The target was a MerR-family DNA-binding transcriptional regulator from Nocardia.

Target sequence: MTSLDIAEVAERAGLAPSALRFYEKRGLIEPDGRNGLRRTYHPDVLARLALVNCARSAGFTLAQIARFLTATPEDADLRSHLAERADRLDEDIARLTRMRDGLRHTATCTHRPLVDCPEFQSIFASTEADNTSA

Starting minibinder: NPRNARIARRLQRRIRRLERRVERLERAMDRIENKYFLHPKEDSPEDMRNVARAKRAVDRLERAAERLFRRIDRLRRLKARAEAAA

Here is the predicted structure of the unmutated complex.
């Protein structure tokens, strides 16, 4: 396999080179060598960066991601945290789904003014619904 | 051909001068990274603002280094042609 330089990795991953250097200092990636003065990486770094980017989008801190990258099934504390995060994502999905549905309805409804549409107003009820799920 | 060998040596000296400039840029980036990237507190807005500023500075230095790498690559190709003709 041919190693990739930092500019190639940055382009393929959609990241600035500073983000790659930041992740390296945080222990999330490591170069596989240098070609003269230019950092190089094994192509597998692209899969690692995709995982890091996805986990960051899900709200994990870099410290949590670093622990996850080395964790085994025996790490019960980490596994509990992953489950809790998934539950919070379920809450976000429900809220965003209500918002999407209300907006779609309001785009075709006949209320005057549009903000009187009950489906639009239901978007603001998400806090009340969350409280009743306890 | 001794003329082509002299051209290759001159090109190598130019390459080394540019490489020393890249080394200075890398050292500047290392100082910034060691100061701001190594131990930032992710729950500190101040630390994360400092990281963002540091990232912008590193990207400026990376762009400068990339320009120098392109010049070095061109000179290496010219040097290789001179060596083949020597």
């Amino acid at each position: 396999m041919t190693s990739l330089d930092i500019a190639e990795v940055a382009e393929r991953a959609g990241l600035a080179p500073s983000a790659l250097r930041f992740y390296e200092k945080r222990g999330l990636i490591e170069p596989d060598g240098r070609n003269g003065l230019r950092r190089t990486y094994h192509p597998d770094v692209l899969a690692r960066l995709a995982l890091v980017n996805c986990a960051r989008s899900a709200g994990f801190t870099l410290a949590q991601i670093a622990r996850f990258l080395t964790a085994t099934p025996e790490d019960a504390d980490l596994r509990s945290h992953l489950a809790e995060r998934a539950d919070r994502l379920d809450e976000d999905i429900a809220r965003l789904t209500r918002m999407r549905d209300g907006l779609r309805h309001t785009a075709t409804c006949t209320h005057r003014p549009l903000v009187d549409c009950p489906e639009f107003q239901s978007i603001f009820a998400s806090t009340e619904a969350d409280n009743t799920s306890a | 051909n001794p003329r082509n060998a002299r051209i290759a040596r001159r090109l190598q000296r130019r390459i080394r001068r540019l490489e020393r400039r890249v080394e200075r840029l890398e050292r500047a980036m290392d100082r910034i990274e060691n100061k701001y990237f190594l131990h930032p507190k992710e729950d500190s807005p101040e630390d994360m603002r400092n990281v963002a500023r540091a990232k912008r500075a590193v990207d400026r230095l990376e762009r400068a280094a990339e320009r120098l790498f392109r010049r070095i690559d061109r000179l290496r190709r010219l040097k290789a042609r001179a060596e083949a003709a020597a």

All structures, and all verdicts on whether binding rose, fell or held, were computed rather than measured.

## Trial 1: Positions 26 and 33

The binder's first helix took two edits, E to K at position 26 and E to R at position 33. Both glutamates had formed salt bridges with the target's R21, and E26 also with its R39.

The variant's predicted binding fell far below that of the starting design, which remained the template for further edits. No reliable bound structure emerged. Positive charges facing the target's arginines probably turned attraction into repulsion.

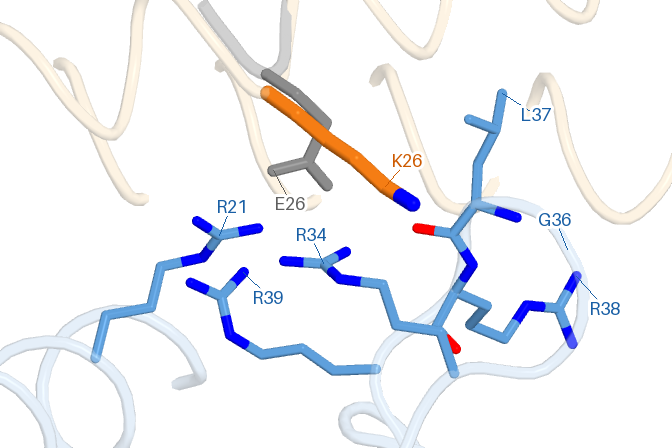
E to K at position 26, overlaid on the earlier pose near the target's R21 and R39, with the old side chain gray, the new orange and target residues blue. Dashes in these pictures mark polar contacts in a single prediction; the text follows the consensus of the predictions, so the two can differ.

## Trial 2: Positions 33, 37, 38 and 62

The edits were E to F at position 33, F to L at 37, L to E at 38 and E to Q at 62. Both glutamates had paired with the target's R21. F37 had rested against the target's R21, F22 and K25, while neighboring L38 made little contact.

Predicted affinity was greatly diminished, and the binder could not be placed with confidence. Losing acidic partners for the target's R21 and shrinking the binder's F37 were both plausible causes.

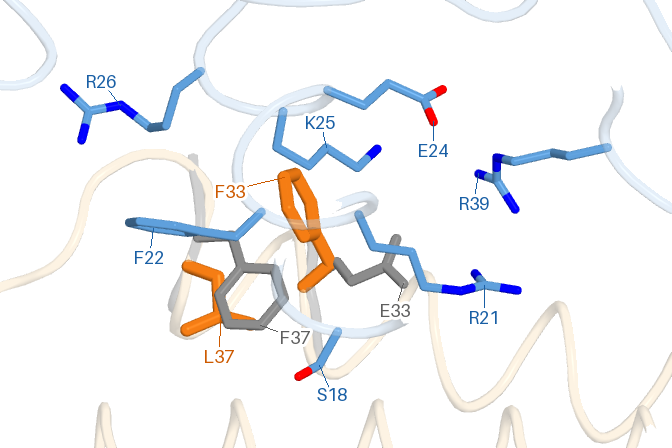
E to F at position 33 and F to L at 37, overlaid on the earlier pose by the target's R21, F22 and K25.

## Trial 3: Positions 33 and 62

The same two partners of the target's R21 changed, E to V at position 33 and E to M at 62.

With these edits, modelled binding went sharply down, again without a trustworthy complex. Greasy side chains cannot balance an arginine's charge, which may explain the drop.

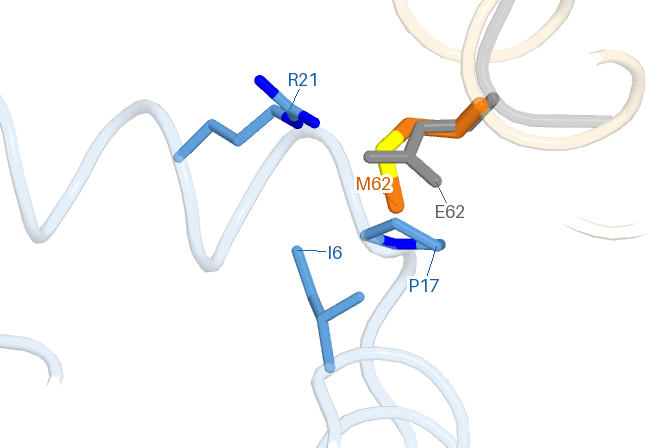
E to M at position 62, overlaid on the earlier pose near the target's P17 and R21.

## Trial 4: Positions 33, 37, 58 and 66

This trial combined E to H at position 33, F to T at 37, V to A at 58 and E to D at 66. E33 and F37 had both met the target's R21 and K25. V58 had touched the target's S18, and E66 had grazed its A7.

Following these edits, the binder was expected to bind far less tightly, and its placement was uncertain. Every weakened variant so far had lacked the binder's E33, making its loss a suspect, though never an isolated one.

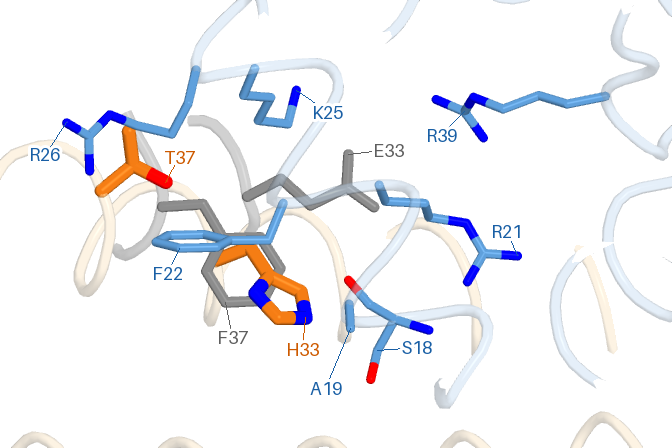
E to H at position 33 and F to T at 37, near the target's R21, F22 and K25.

## Trial 5: Positions 23 and 62

The edits were E to M at position 23, which lay against the target's L37, and E to H at 62, which touched the target's P17 and paired with its R21.

The model said the interface strengthened, and this variant became the template. M23 still met the target's L37, plausibly a better match for leucine than a charged residue. H62 stayed on the target's P17 without the salt bridge, so that bridge was dispensable here. The binder's K55 also gained a backbone hydrogen bond to the target's S18.

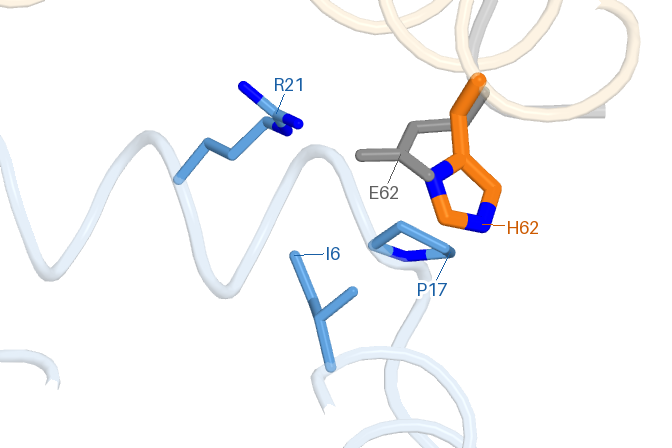
E to H at position 62, beside the target's I6, P17 and R21.

## Trial 6: Positions 34, 40, 58 and 69

Next came N to Q at position 34, P to D at 40, V to S at 58 and F to I at 69. On the target, N34 had hydrogen-bonded to K25, P40 had leaned on F22 and R26, V58 on S18, and F69 on L37 and R38.

With these edits, the binder was predicted to bind far less avidly. I69 kept its partners, but the other new residues only brushed the target, and the binder's E19 and M23 left the target's L37. Several small losses probably added up.

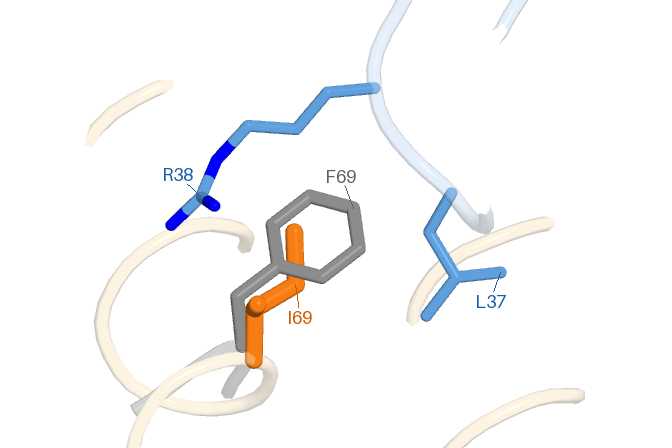
F to I at position 69, by the target's L37 and R38.

## Trial 7: Positions 22, 55, 58 and 59

The edits were V to F at position 22, K to I at 55, V to I at 58 and D to E at 59. V22 had touched the target's L37. The others surrounded the target's S18, with D59 hydrogen-bonding to both its side chain and its backbone.

The variant underperformed the template in predicted binding. I55 lost the target's F22 and nearly lost its S18, while E59 gave up the bond to that serine's backbone. Branched isoleucine and longer glutamate may have fitted poorly, despite new contacts elsewhere.

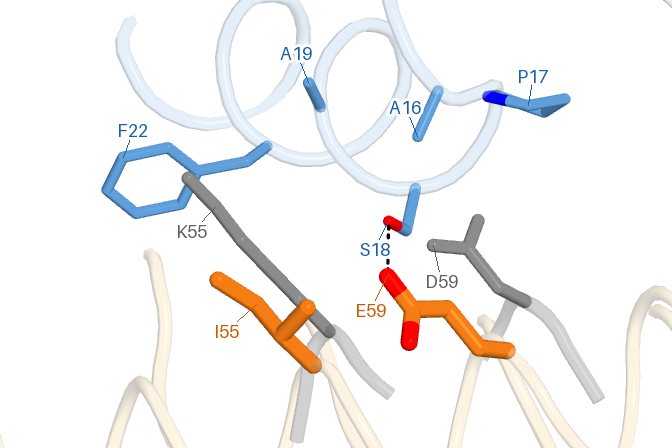
K to I at position 55 and D to E at 59, around the target's S18 and F22.

## Trial 8: Positions 40, 41, 55 and 66

This trial made P to A at position 40, K to D at 41, K to M at 55 and E to Q at 66. On the target, P40 had touched F22 and R26, K55 had touched S18 and F22, and E66 had come to pair with R38. K41 had no lasting partner.

Computed affinity improved, and these edits joined the template. A40 hydrogen-bonded through its backbone to the target's R26, M55 kept the lysine's contacts, and the binder's M48 reached the target's F22. D41 stayed clear and Q66 lost the salt bridge, but the binder's D73 paired with the target's R38, with binder R76 close by. Shedding positive charge against this arginine-rich surface may have helped, though no edit could be credited alone.

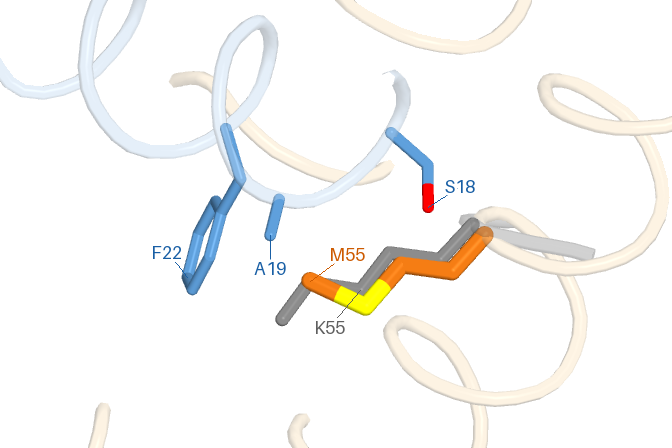
K to M at position 55, beside the target's S18 and F22.

## Trial 9: Positions 30, 37, 38 and 69

The edits were D to Y at position 30, F to I at 37, L to Q at 38 and F to D at 69. On the target, D30 had paired with K25, F37 had spanned R21, F22 and K25, L38 had grazed K25 and R26, and F69 had covered L37 and R38.

Making these edits sent predicted binding far down. Y30 lost the salt bridge, and I37 reached only the target's F22. Q38 met the target's K25, and D69 paired with its R38 but left its L37. The new polar contacts apparently could not repay those losses.

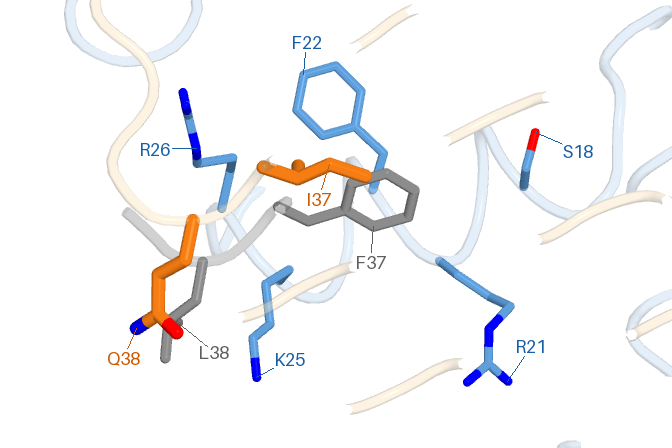
F to I at position 37 and L to Q at 38, near the target's F22, K25 and R26.

## Trial 10: Positions 26 and 37

Here E to Q at position 26, a partner of the target's R21, accompanied F to D at 37, the ring spanning its R21, F22 and K25.

The resulting binder was expected to bind much less tightly. Q26 hydrogen-bonded to the backbone of the target's L37, but D37 held nothing, and the binder's M48 and M55 both left the target's F22. The ring had probably supported a nonpolar cluster that aspartate could not.

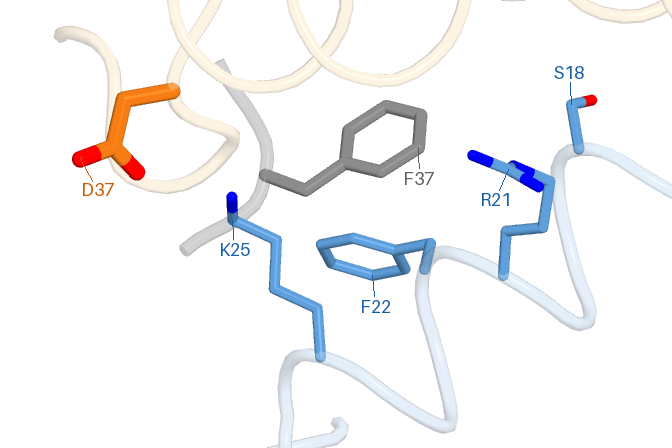
F to D at position 37, near the target's R21, F22 and K25.

## Trial 11: Positions 34, 40, 55 and 69

The edits were N to S at position 34, A to L at 40, M to K at 55 and F to W at 69. The first three residues had hydrogen-bonded to the target's K25, R26 and S18, respectively, and F69 had covered its L37 and R38.

The model indicated a weaker interface. Those hydrogen bonds disappeared, as did the contact between the binder's M48 and the target's F22. These losses likely outweighed L40's new packing and a new backbone bond from the binder's L38 to the target's R26. W69 kept the same partners.

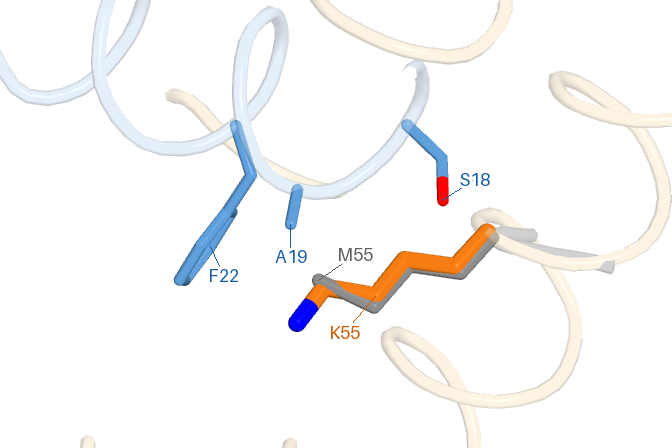
M to K at position 55, beside the target's S18 and F22.

## Trial 12: Positions 48 and 69

The second helix took M to E at position 48, which touched the target's F22, and F to L at 69, which touched its L37 and R38.

By prediction, the binder might well bind just as before, and the template stood. E48 made no stable contact, while L69 retained both partners. The methionine contact therefore seemed optional, as did a ring at position 69.

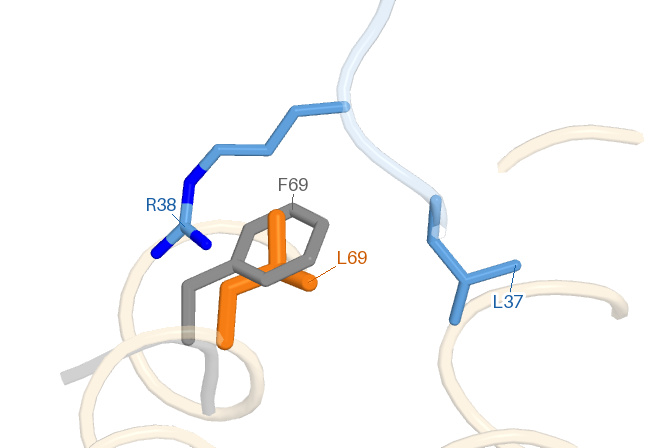
F to L at position 69, against the target's L37 and R38.

## Trial 13: Positions 33 and 42

The edits were E to K at position 33 and E to M at 42. E33 had paired with the target's R21, while E42, in the binder's loop, had hydrogen-bonded to the backbone of the target's L62 and A63.

This variant's computed binding trailed the template's by a wide margin. K33 put positive charge near the target's R21 and R39. M42 nestled against the target but lost the hydrogen bonds. Both repulsion and lost polar anchoring probably contributed.

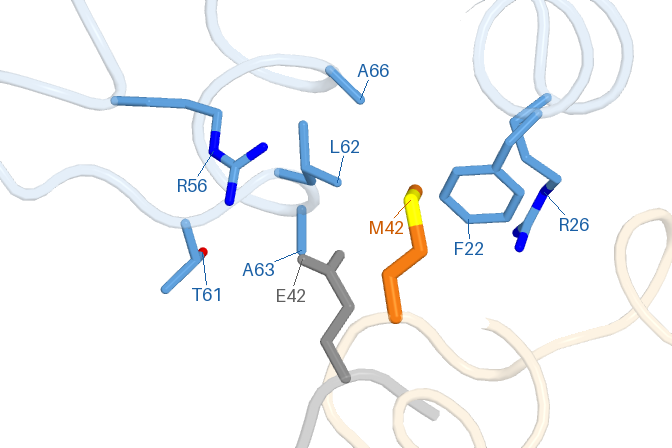
E to M at position 42, among the target's F22, R26, L62 and A63.

## Trial 14: Positions 37 and 40

This trial paired F to L at position 37 with A to L at 40. F37 had spanned the target's R21, F22 and K25, and A40's backbone had bonded to its R26.

Predicted affinity was diminished. L37 of the binder touched only the target's F22, and L40 lost the hydrogen bond. Leucine seemed unable to match the flat ring's reach.

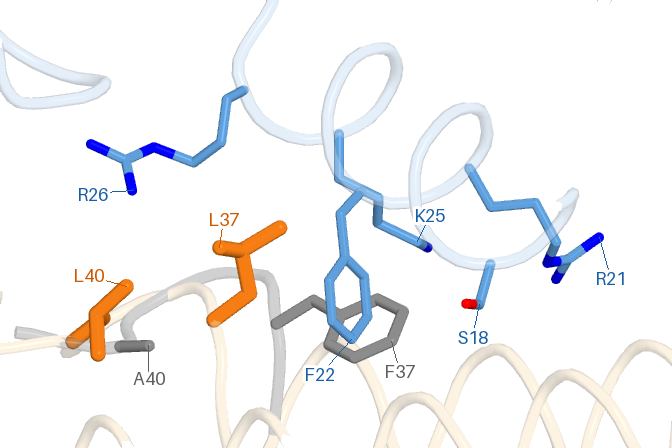
F to L at position 37 and A to L at 40, near the target's F22, K25 and R26.

## Trial 15: Positions 17, 34, 62 and 66

The edits were R to I at position 17, N to D at 34, H to E at 62 and Q to D at 66. R17 had no steady partner. On the target, N34 had bonded to K25, H62 had touched P17, and Q66 had skimmed A7.

With these edits made, modelled binding stayed put, and so did the template. The new acids formed salt bridges with the target's K25, R21 and R38, while the binder's D73 lost its own. Extra bridges may have merely replaced existing interactions.

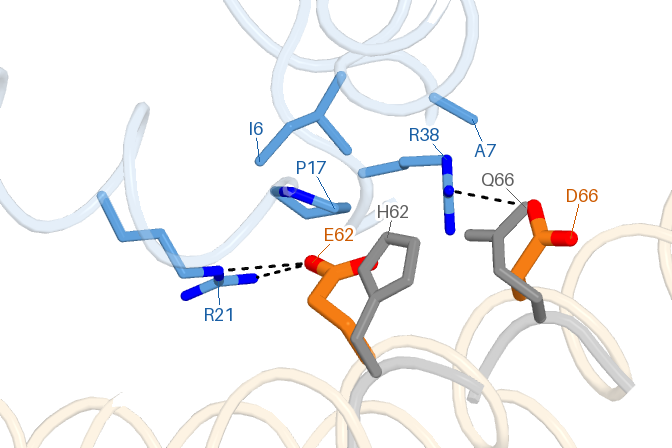
H to E at position 62 and Q to D at 66, near the target's P17, R21 and R38.

## Trial 16: Positions 26 and 29

Two contacts with the target's R21 were edited, E to Q at position 26 and M to Q at 29.

Afterward the binder was expected to bind about as tightly as the template, which was kept. Q29 lost contact, and Q26 traded its salt bridge for a hydrogen bond to the backbone of the target's L37. That tolerance suggested trial 10's drop came mainly from losing the binder's F37.

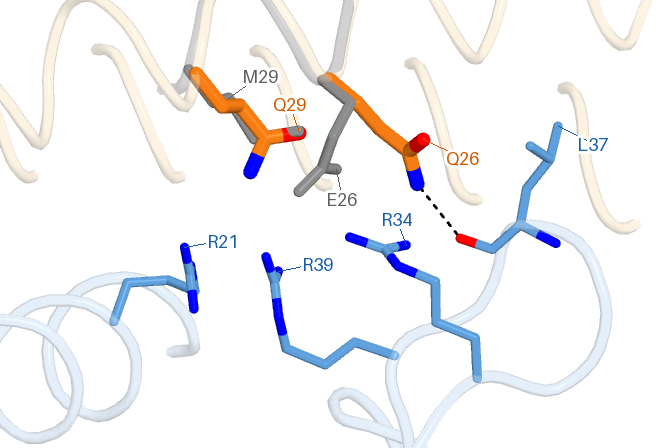
E to Q at position 26 and M to Q at 29, near the target's R21 and L37.

## Trial 17: Positions 37 and 58

The edits were F to L at position 37, the ring on the target's R21, F22 and K25, and V to D at 58, which touched its S18.

The model said the interface weakened. D58 gained a salt bridge to the target's R21, but the binder's L37 again reached only the target's F22. The added charge apparently did not compensate for the lost packing.

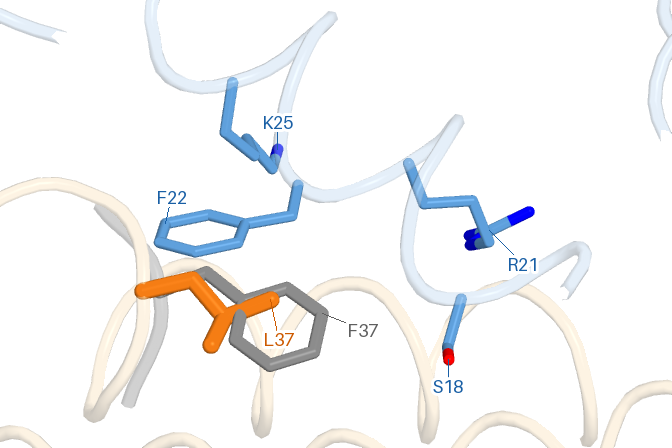
F to L at position 37, near the target's R21, F22 and K25.

## Trial 18: Positions 34 and 69

This trial made N to D at position 34, which bonded to the target's K25, and F to Y at 69, which covered its L37 and R38.

The variant was predicted to bind about as avidly as the template and did not replace it. D34 formed a salt bridge with the target's K25, and Y69 added a hydrogen bond to the backbone of its L37. The contacts did not explain why these brought no gain.

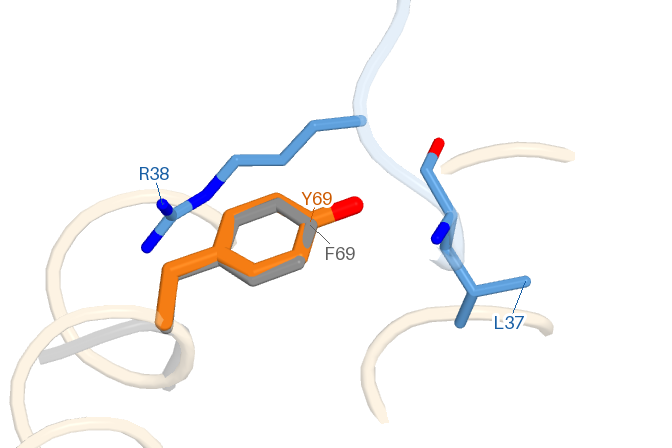
F to Y at position 69, beside the target's L37 and R38.

## The overall best

The best design came from trial 8 and carried that trial's edits plus those of trial 5. Its modelled interface was confident, and its predicted binding far exceeded the starting design's.

Final sequence: NPRNARIARRLQRRIRRLERRVMRLERAMDRIENKYFLHADEDSPEDMRNVARAMRAVDRLHRAAQRLFRRIDRLRRLKARAEAAA

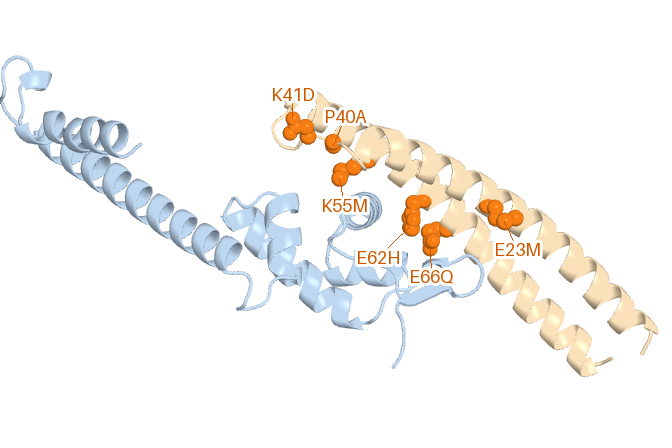
The final complex, with the target pale blue, the binder pale orange and side chains that differ from the start as orange spheres.

The predictions favored a binder with phenylalanine at position 37, spanning the target's R21, F22 and K25, and glutamate at 33, paired with the target's R21. Every variant that replaced either fared worse, though always alongside other edits. They also favored keeping the binder's hydrogen bonds: D59 and the backbone of M55 to the target's S18, the backbone of A40 to its R26, N or D at 34 to its K25, and E42 to the backbone of its L62 and A63.

Around the target's L37, the favored side chains were largely nonpolar, with methionine at binder position 23 and F, L or Y at 69. Positions 29, 48, 62 and 66 tolerated change, and 26 accepted glutamine. The predictions argued against putting positive charge opposite the target's R21 and R39, or trading close packing for extra salt bridges.